# Antibody Fv designs against a DUF192 protein

The target is a DUF192 domain-containing protein from a Planctomycetota bacterium.

Target sequence: MVCRNLTKGNVVASRLAMADTFETRRRGYLGRTSIEPGEGMLLTPCYAIHMVGMKFALDVVFLDREMRVVAAYADVPPGTLNRSSRKAHSTLELPAGTIAAKRIEVGDTLQVLTPEEAKAAPEAKAEAK

Starting Fv, numbered sequentially along each chain: VH: QVQLQESGPGLVKPSETLSLTCTVSGYSLIVGMIHGWIRQPPGKGLEWIGSIHTSGRTYYNPSLKTRVTISVDTSKNQFSLKLSSVTAADTAVYYCARILLLKNQKTKRISNIFFIWGQGTMVTVSS VL: QSALTQPPSASGSPGQSVTISCTGTSSNIGGGYGVSWYQQHPGKAPKLMIYENSNRRSGVPDRFSGSKSGNTASLTVSGLQAEDEADYYCSSLTDSGSSVFGGGTKLTVL

Folding the sequences together gives this model.
């Protein structure tokens, strides 16, 4: 899957994993030693995360049911006990630095595309206009 | 492989409720997506009926709004159309579609793009 | 009737260019809402060709081009081929949040 920022028109994650089962939400990025630029994980439903057992930091974005950004936390370190948002329905986990690099802000609306949709209607060319 | 497939009765009696289901395969309906229904009377043009976000938010054509209900069932990966009090004027091919939103960065206006269409199902309203 | 006005028909010979117009108002096309174009062969579902006035969907031949000026969008089909014979619809969003389609244009290849 691909995560694109509808509000800003840029791609946030070109390799978005979906964590939509209890097991996949519980696992998250546990067991990984690194995460590559362009990777991401959307946990749904999810309004809270922890970093216990993680080996690297993440950027964490909380999204409501409309995929609007309600909170964004850059560089959440390994061992963090809790990050949460009462307004969230989904949580997007990204490589540290992605919030800044992709200009993700509270109030932005994100969207999830299939790879075929992202290929057939690439947003990057529309941004250049 | 992404596919949308319409299903439901091909014949509906006047004054009854037309009920159709769109089954989605190749992706899950559990995240911020928009889908819609479009119809086409025989030999005529396309008419947007309405759209639904996976959150449950709906948008309806004002000319049909009092008779239309669109719903989503994420556990079945389906969304549906109900059109009440049908007449012969409701005879059409009914399409379901995946809708993409794009925002123009200069005008700030949203575009609805009917990106993927089902093959359509004919519904005839007749006694 | 249709909120967007298209000519009911258009025609051209193989190899020629044909332009189909789509005229709206300040509440839709003229208000900055992007125009999409759909091709429909008989008995088939519509297929997206152009979005946001001039962007081709991936896999659409570059002989299909779109433009917009004021309240009017245009689809141009150059190097006309027999397979281009189809109905063509424009679409836009409106200030009220509704989607609207043009009445359609039947393109005939002579």
């Amino acid at each position: 899957m691909v995560c694109r920022n509808l509000t800003k028109g840029n791609v946030v994650a070109s390799r978005l994993a979906m964590a939509d089962t209890f097991e996949t939400r519980r696992r998250g990025y546990l067991g990984r030693t690194s995460i590559e630029p362009g990777e991401g994980m959307l946990l749904t439903p999810c309004y809270a995360i922890h970093m216990v057992g993680m080996k690297f930091a993440l950027d964490v974005v909380f999204l409501d049911r409309e995929m609007r950004v309600v909170a964004a936390y850059a560089d959440v370190p390994p061992g963090t006990l809790n990050r949460s948002s009462r307004k969230a329905h989904s949580t997007l986990e990204l490589p540290a630095g992605t919030i800044a690099a992709k200009r993700i802000e509270v109030g932005d609306t994100l969207q999830v595309l299939t790879p075929e949709e992202a290929k057939a209607a690439p947003e990057a060319k529309a941004e250049a206009k | 492989q992404v596919q949308l497939q319409e299903s439901g009765p091909g014949l509906v009696k006047p004054s009854e409720t037309l009920s159709l289901t769109c089954t989605v395969s190749g992706y899950s309906l559990i995240v911020g997506m928009i889908h819609g229904w479009i119809r086409q009377p025989p030999g005529k043009g396309l008419e947007w009926i309405g759209s639904i976000h996976t959150s449950g938010r709906t948008y309806y054509n004002p000319s049909l709004k009092t008779r239309v209900t669109i719903s989503v069932d994420t556990s079945k990966n389906q969304f549906s159309l109900k059109l009440s009090s049908v007449t012969a004027a409701d005879t059409a091919v009914y399409y379901c579609a995946r809708i993409l939103l794009l925002k123009n960065q200069k005008t700030k206006r949203i575009s609805n793009i009917f990106f993927i269409w089902g093959q359509g199902t004919m519904v005839t309203v007749s006694s | 009737q249709s909120a967007l006005t298209q000519p009911p028909s258009a025609s051209g010979s193989p190899g020629q260019s044909v332009t189909i117009s789509c005229t709206g108002t300040s509440s839709n096309i003229g208000g900055g809402y992007g125009v999409s174009w759909y091709q429909q062969h008989p008995g088939k579902a519509p297929k997206l060709m152009i979005y946001e006035n001039s962007n081709r969907r991936s896999g659409v031949p570059d002989r299909f081009s779109g433009s917009k000026s004021g309240n009017t969008a245009s689809l141009t089909v150059s190097g006309l081929q027999a397979e281009d014979e189809a109905d063509y619809y424009c679409s836009s969003l409106t200030d009220s949040g509704s989607s609207v389609f043009g009445g359609g244009t039947k393109l005939t290849v002579l």

All structures and binding changes described here are computational predictions rather than experimental observations.

## Mutant 1

Heavy-chain K103P with light-chain R57N is a poorer predicted binder than the starting Fv, which remains the template (the best design so far). In CDR-H3, P103 keeps the lysine's contact with target L6 and adds G9, but nearby heavy-chain Q105 loses its hydrogen bond to the target T7 backbone. Proline may constrain the loop unhelpfully. Position 57 in CDR-L2 only grazes target A120 with either side chain.

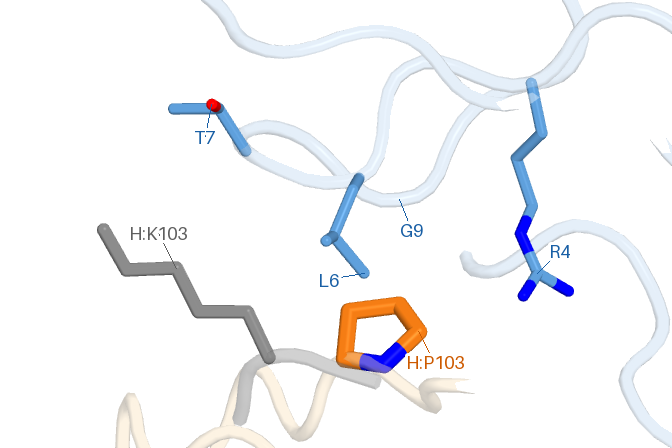
Heavy-chain K103P near target L6, T7 and G9, with the old side chain gray, the new one orange and target residues blue. Each close-up shows one of several predicted models, with close polar atoms joined by dashes; the text goes by what most predictions agree on, which may be fewer bonds.

## Mutant 2

Heavy-chain V31S/H53Y/L101P with light-chain L93R leaves predicted affinity about level, and the template stays. Position 31 in CDR-H1 trades target L42 for M67, while Y53 in CDR-H2 largely gives up the histidine's contact with target E66. P101 preserves both the contact with target L6 and the backbone hydrogen bond to Q111. Light-chain position 93 has no lasting target contact before or after.

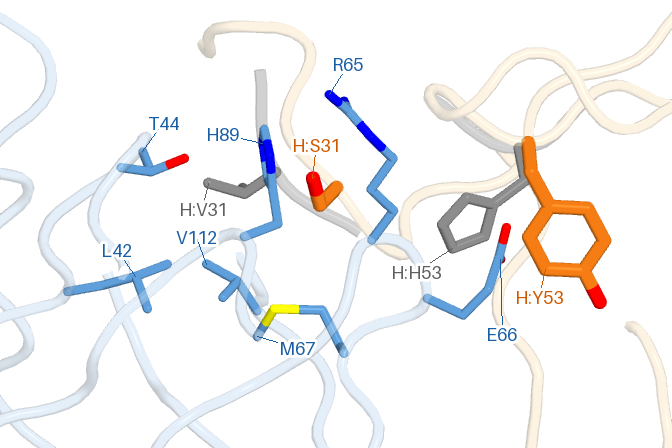
Heavy-chain V31S/H53Y with target L42, E66 and M67.

## Mutant 3

Heavy-chain G32R/L100I is disfavored by the calculation. In CDR-H3, I100 settles against target L113 and E117, which leucine only brushed. In CDR-H1, G32 lay loosely by target M67 and V112, whereas the arginine skims R65 and H89. Bringing a positive charge near target R65 with little packing in return may be the cost.

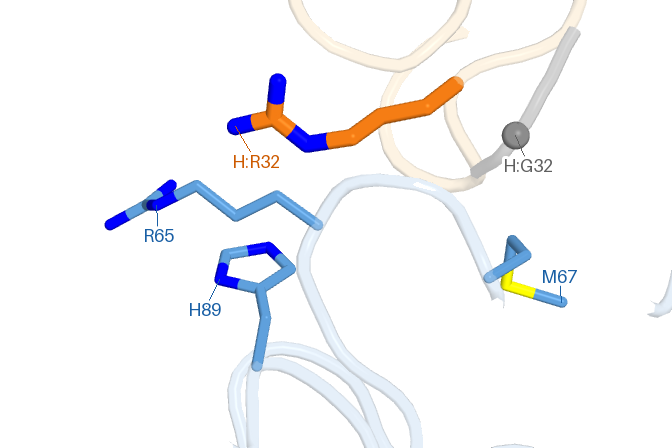
Heavy-chain G32R with target R65, M67 and H89.

## Mutant 4

Heavy-chain L102I/F115Q with light-chain Y51L gives a large predicted loss. The complex cannot be modelled with confidence, so the new contacts are unknown. In the template, heavy-chain L102 hardly engages the target, but F115 rests on target helix residues E117 and A120, and light-chain framework Y51 meets A121. Removing both rings plausibly takes away support for this helix and the loop after it.

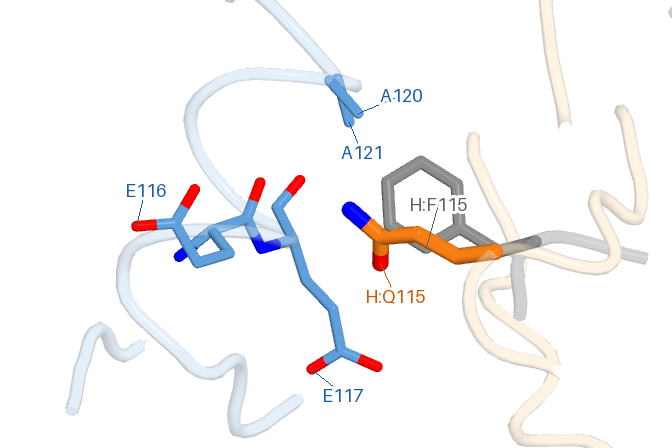
Heavy-chain F115Q with target E117, A120 and A121.

## Mutant 5

Heavy-chain I30T/K103R is favored by the calculation and becomes the template. Position 30 shifts from target D20 and T44 to the strand residues M18 and V112. R103 keeps the lysine's contact with target L6, extends to T7 and hydrogen-bonds to its backbone. Arginine's long reach and multiple donors suit an exposed loop backbone, although either edit could account for the gain.

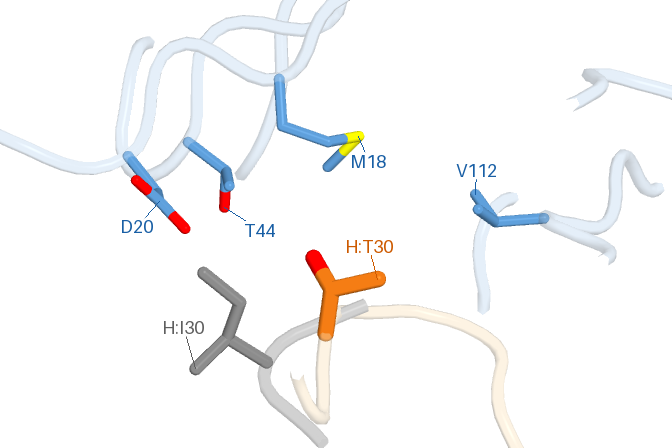
Heavy-chain I30T with target M18, D20, T44 and V112.

## Mutant 6

Heavy-chain V31S/S55Y/L100I/L102F is predicted to stabilize the complex, and all four edits pass into the template. F102 spreads across target A121, P122 and E123, where leucine reached only A121, and I100 adds target E117 to its contact with L113. In CDR-H2, Y55 gives up the serine's hydrogen bond to target E66 but lies against both R65 and H89.

Position 31 moves from target M67 to M18, and heavy-chain T30 now hydrogen-bonds to target D20. Broad rings suit shallow surfaces and may supply much of the benefit, but no edit is tested alone.

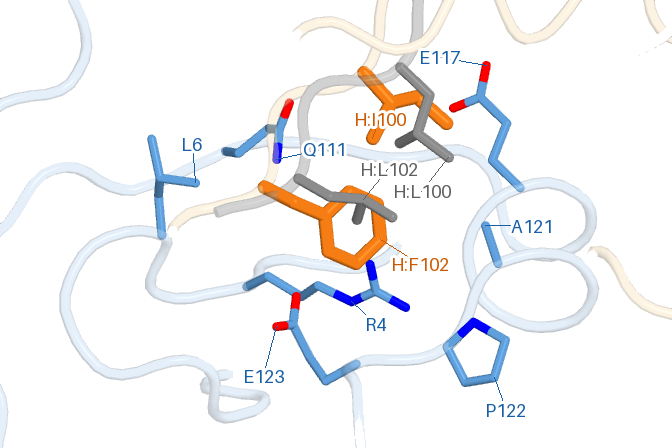
Heavy-chain L100I/L102F with target E117, A121, P122 and E123.

## Mutant 7

With heavy-chain Y55I/F102L, predicted affinity is lower. I55 still reaches target R65 and H89, but L102 keeps only glancing contacts in place of the ring's hold on target A121 to E123. Heavy-chain T30 also loses its bond to target D20. The contacts point more toward position 102, where leucine seems to cover the loop less well.

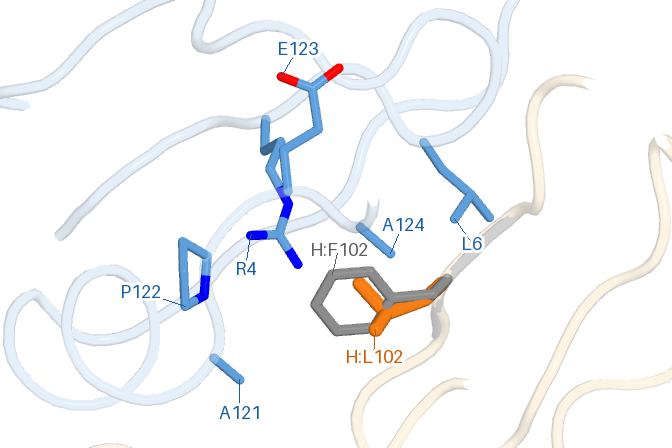
Heavy-chain F102L with target A121, P122 and E123.

## Mutant 8

Heavy-chain M33A/Y55T/F102L/K106E is strongly disfavored by the calculation. A33 in CDR-H1 is too short to reach target V112 and L113 as methionine did. T55 keeps target R65 but loses H89, and L102 keeps A121 and P122 but loses E123. E106 in CDR-H3 drops the lysine's faint contact with target E127, possibly through charge repulsion. Shrinking several side chains together probably strips too much packing.

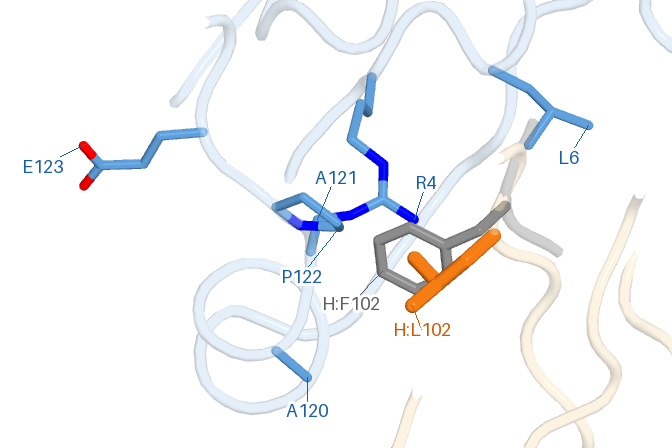
Heavy-chain F102L with target A120, A121, P122 and E123.

## Mutant 9

For heavy-chain G32L/G56V, the predicted loss is large. Both edits add contacts: L32 meets target L42, M67 and V112, where glycine had no stable partner, and V56 in CDR-H2 presses on target R65 and E66, which glycine only brushed. However, heavy-chain Y55 comes away from target R65 and H89, and M33 from target L113. The added bulk appears to displace useful neighbors.

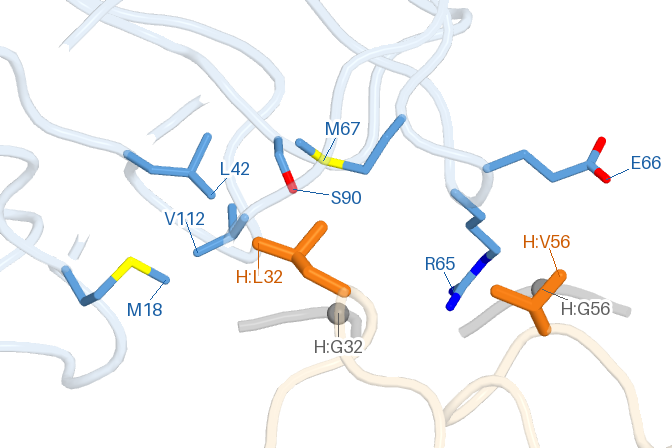
Heavy-chain G32L/G56V with target L42, R65, E66, M67 and V112.

## Mutant 10

Heavy-chain G56V/I100L/F102L is a much poorer predicted binder. L100 loses the isoleucine's close fit to target L113 and E117, and L102 retains almost none of the ring's contact with target A121 to E123. V56 moves against target E66, while adjacent heavy-chain R57 loses its backbone hydrogen bond to that residue. Valine may crowd this spot or resist a backbone shape that glycine allows.

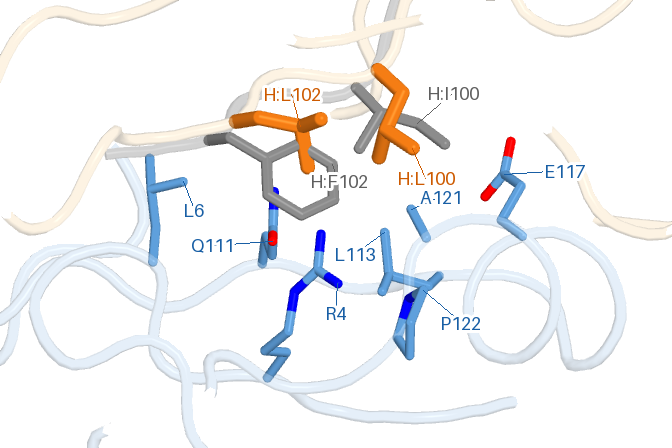
Heavy-chain I100L/F102L with target L113, E117, A121 and P122.

## Mutant 11

Heavy-chain Y27L/R98N/I100Y/R103Q is predicted to destabilize the complex severely, and no reliable binding geometry emerges. In the template, Y27 in CDR-H1 touches target T114, I100 fits against L113 and E117, and R103 bonds to the T7 backbone. R98 in CDR-H3 forms a salt bridge with target E117 and a hydrogen bond to the V112 backbone. Short, neutral asparagine cannot supply that salt bridge, making R98N a reasonable but unproven suspect.

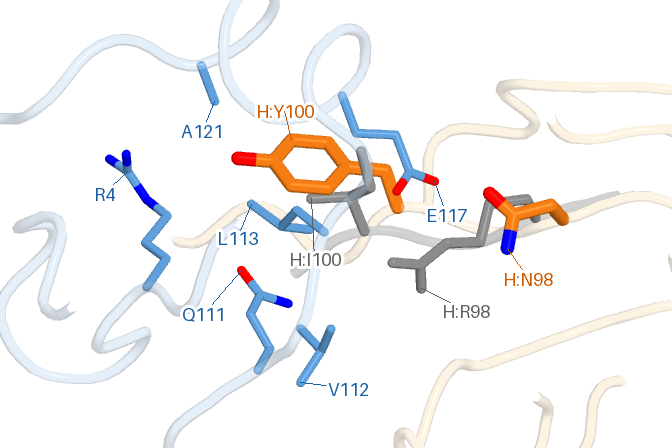
Heavy-chain R98N/I100Y with target V112, L113 and E117.

## Mutant 12

Heavy-chain G32L/Y55I lowers predicted affinity. L32 gains a contact with target M67, but neighboring heavy-chain M33 lets go of target V112 and L113. I55 holds target R65 without the tyrosine's contact to H89. In this arrangement, the leucine's small foothold apparently fails to repay the packing lost around it.

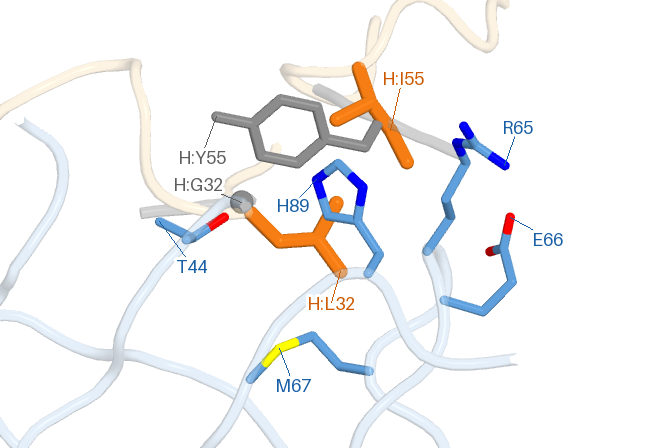
Heavy-chain G32L/Y55I with target R65, M67 and H89.

## Mutant 13

Heavy-chain G56E/F102Y/Q105Y with light-chain R57F brings a large predicted loss. E56 contacts target R65 and E66 and bonds to the E66 backbone, but places one acid beside another. Y102 retains only target A121 of the phenylalanine's partners. Y105 touches target K8 instead of hydrogen-bonding to the T7 backbone, while light-chain F57 sits closer against target A120. The new contacts evidently do not compensate, though the blame cannot be apportioned.

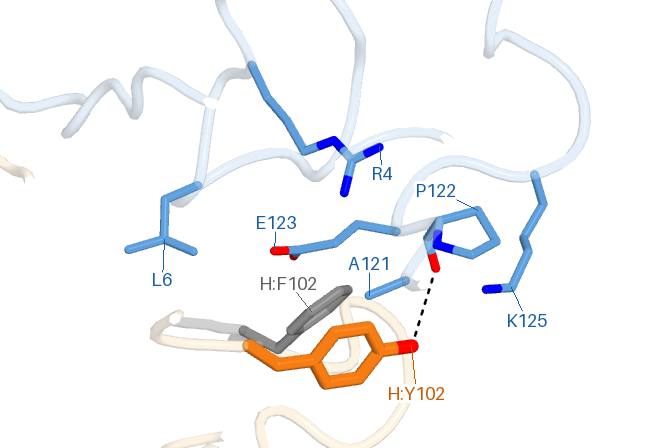
Heavy-chain F102Y with target A121, P122 and E123.

## Mutant 14

Heavy-chain S31Y/M33V/Y55F/I100V is neither favored nor disfavored by the calculation, so the template is kept. Y31 expands from target M18 to M1, L16, A17 and V112 and bonds to the M18 backbone, while V33 loses most of the methionine's packing on V112 and L113. These changes may cancel. F55 keeps target R65 and H89 and adds T44, and V100 keeps L113 and E117, suggesting that the ring and the β-branch are the useful features.

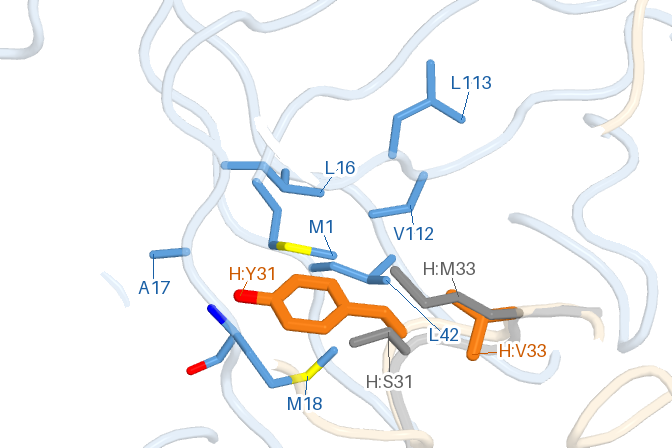
Heavy-chain S31Y/M33V with target M1, M18, V112 and L113.

## Mutant 15

The calculation disfavors heavy-chain I100L/F102L. L100 loses target E117 and only skims L113, while L102 leaves target A121 to E123 for faint contacts with R4 and L6. The template's pair therefore seems to fit this surface better. Mutant 10 differs only by heavy-chain G56V and shows a larger predicted loss, which indicates that the valine carries its own cost.

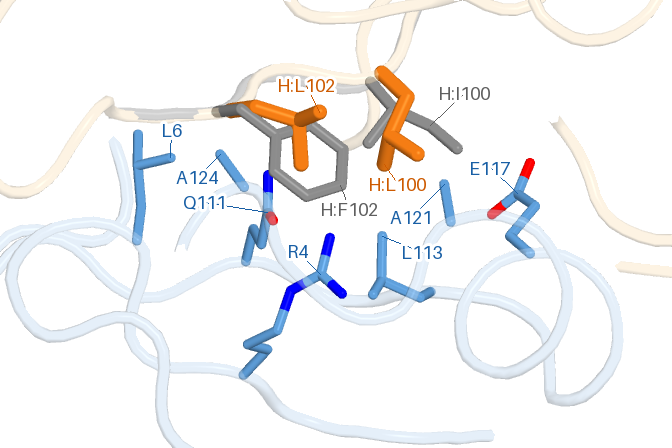
Heavy-chain I100L/F102L with target R4, L6, L113, E117 and A121.

## Mutant 16

With heavy-chain Y27T/S31I/M33E/I110W, predicted affinity is far lower. T27 keeps little of the tyrosine's contact with target T114, and E33 abandons V112 and L113, a nonpolar patch ill suited to a carboxylate. I31 moves from target M18 to T44, R65, M67, H89 and S90, and W110 in CDR-H3 adds target T109 to L6. Heavy-chain R98 loses its bond to the target V112 backbone, so the gains may come at the expense of the central grip.

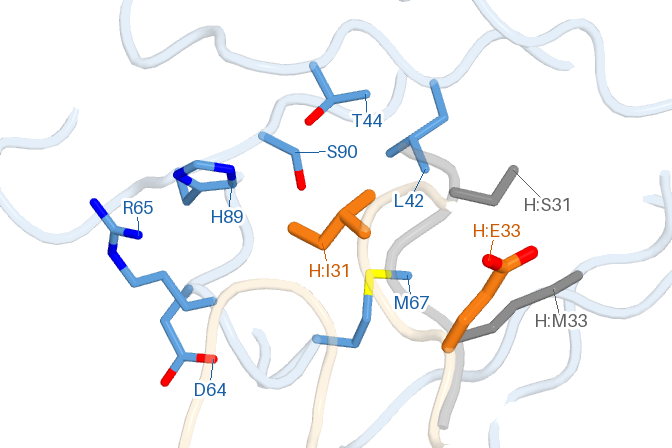
Heavy-chain S31I/M33E with target T44, R65, M67 and H89.

## Mutant 17

Heavy-chain T30I/G32L/H35W is a better predicted binder and becomes the template. I30 gives up the hydrogen bond to target D20. L32 now nestles against target M1, V112, L113 and T114, where glycine made no lasting contact, and heavy-chain M33 shifts to target M67. Heavy-chain Y27 gains target M1 and a hydrogen bond to E116.

Unlike in mutants 9 and 12, the leucine covers target L113 and T114, and heavy-chain Y55 and G56 are both intact, which may explain the different outcome. Position 35 has no steady target contact as either residue, so any effect of the tryptophan is probably indirect.

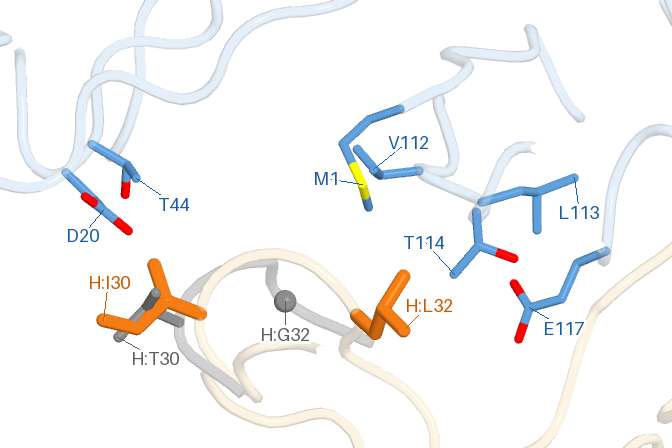
Heavy-chain T30I/G32L with target M1, D20, V112, L113 and T114, with the old binder laid onto the new pose.

## Final design

Mutant 17 is the best design overall, with a confidently modelled interface and much higher predicted affinity than the starting Fv. It carries heavy-chain V31S/G32L/H35W/S55Y/L100I/L102F/K103R. Position 30 is back to isoleucine, and the light chain is unchanged.

Final sequence: VH: QVQLQESGPGLVKPSETLSLTCTVSGYSLISLMIWGWIRQPPGKGLEWIGSIHTYGRTYYNPSLKTRVTISVDTSKNQFSLKLSSVTAADTAVYYCARIILFRNQKTKRISNIFFIWGQGTMVTVSS VL: QSALTQPPSASGSPGQSVTISCTGTSSNIGGGYGVSWYQQHPGKAPKLMIYENSNRRSGVPDRFSGSKSGNTASLTVSGLQAEDEADYYCSSLTDSGSSVFGGGTKLTVL

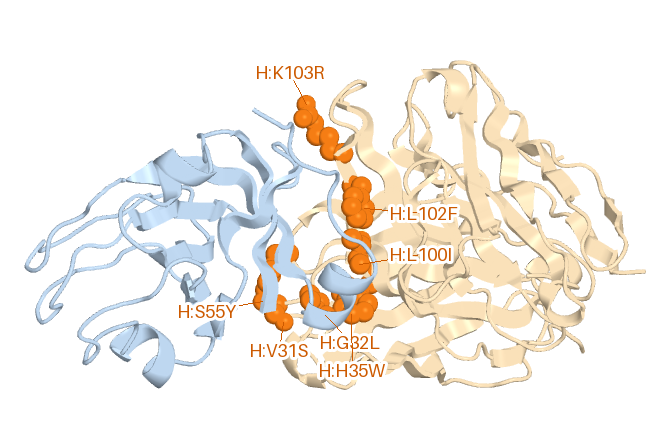
The final complex, with the target pale blue, the binder pale orange and side chains that differ from the start as orange spheres.

## What the target wants

The predictions favor close coverage of target Q111 to E123. Heavy-chain R98 supplies a positive charge for target E117 and a donor for the V112 backbone. Target V112 and L113 suit nonpolar side chains, with heavy-chain L32 and a β-branched residue at 100 meeting this strand. Aromatics at heavy-chain 27, 102 and 115 and light-chain 51 line target T114, the helix and the following loop.

On the flanks, favored designs place heavy-chain L101 and I110 against target L6, and hydrogen-bond donors at heavy-chain 103 and 105 by the T7 backbone. A ring at heavy-chain 55 spans target R65 and H89, with glycine kept at 56.

In the heavy chain, the predictions argue against valine or glutamate at 56, alanine or glutamate at 33, and leucine at both 100 and 102. Leucine at 32 is favored only in the combination that seats it on target V112 to T114. Since every mutant combines edits, these preferences are inferences, but they suggest a common rule: new contacts are worth little when they displace well-fitting ones nearby.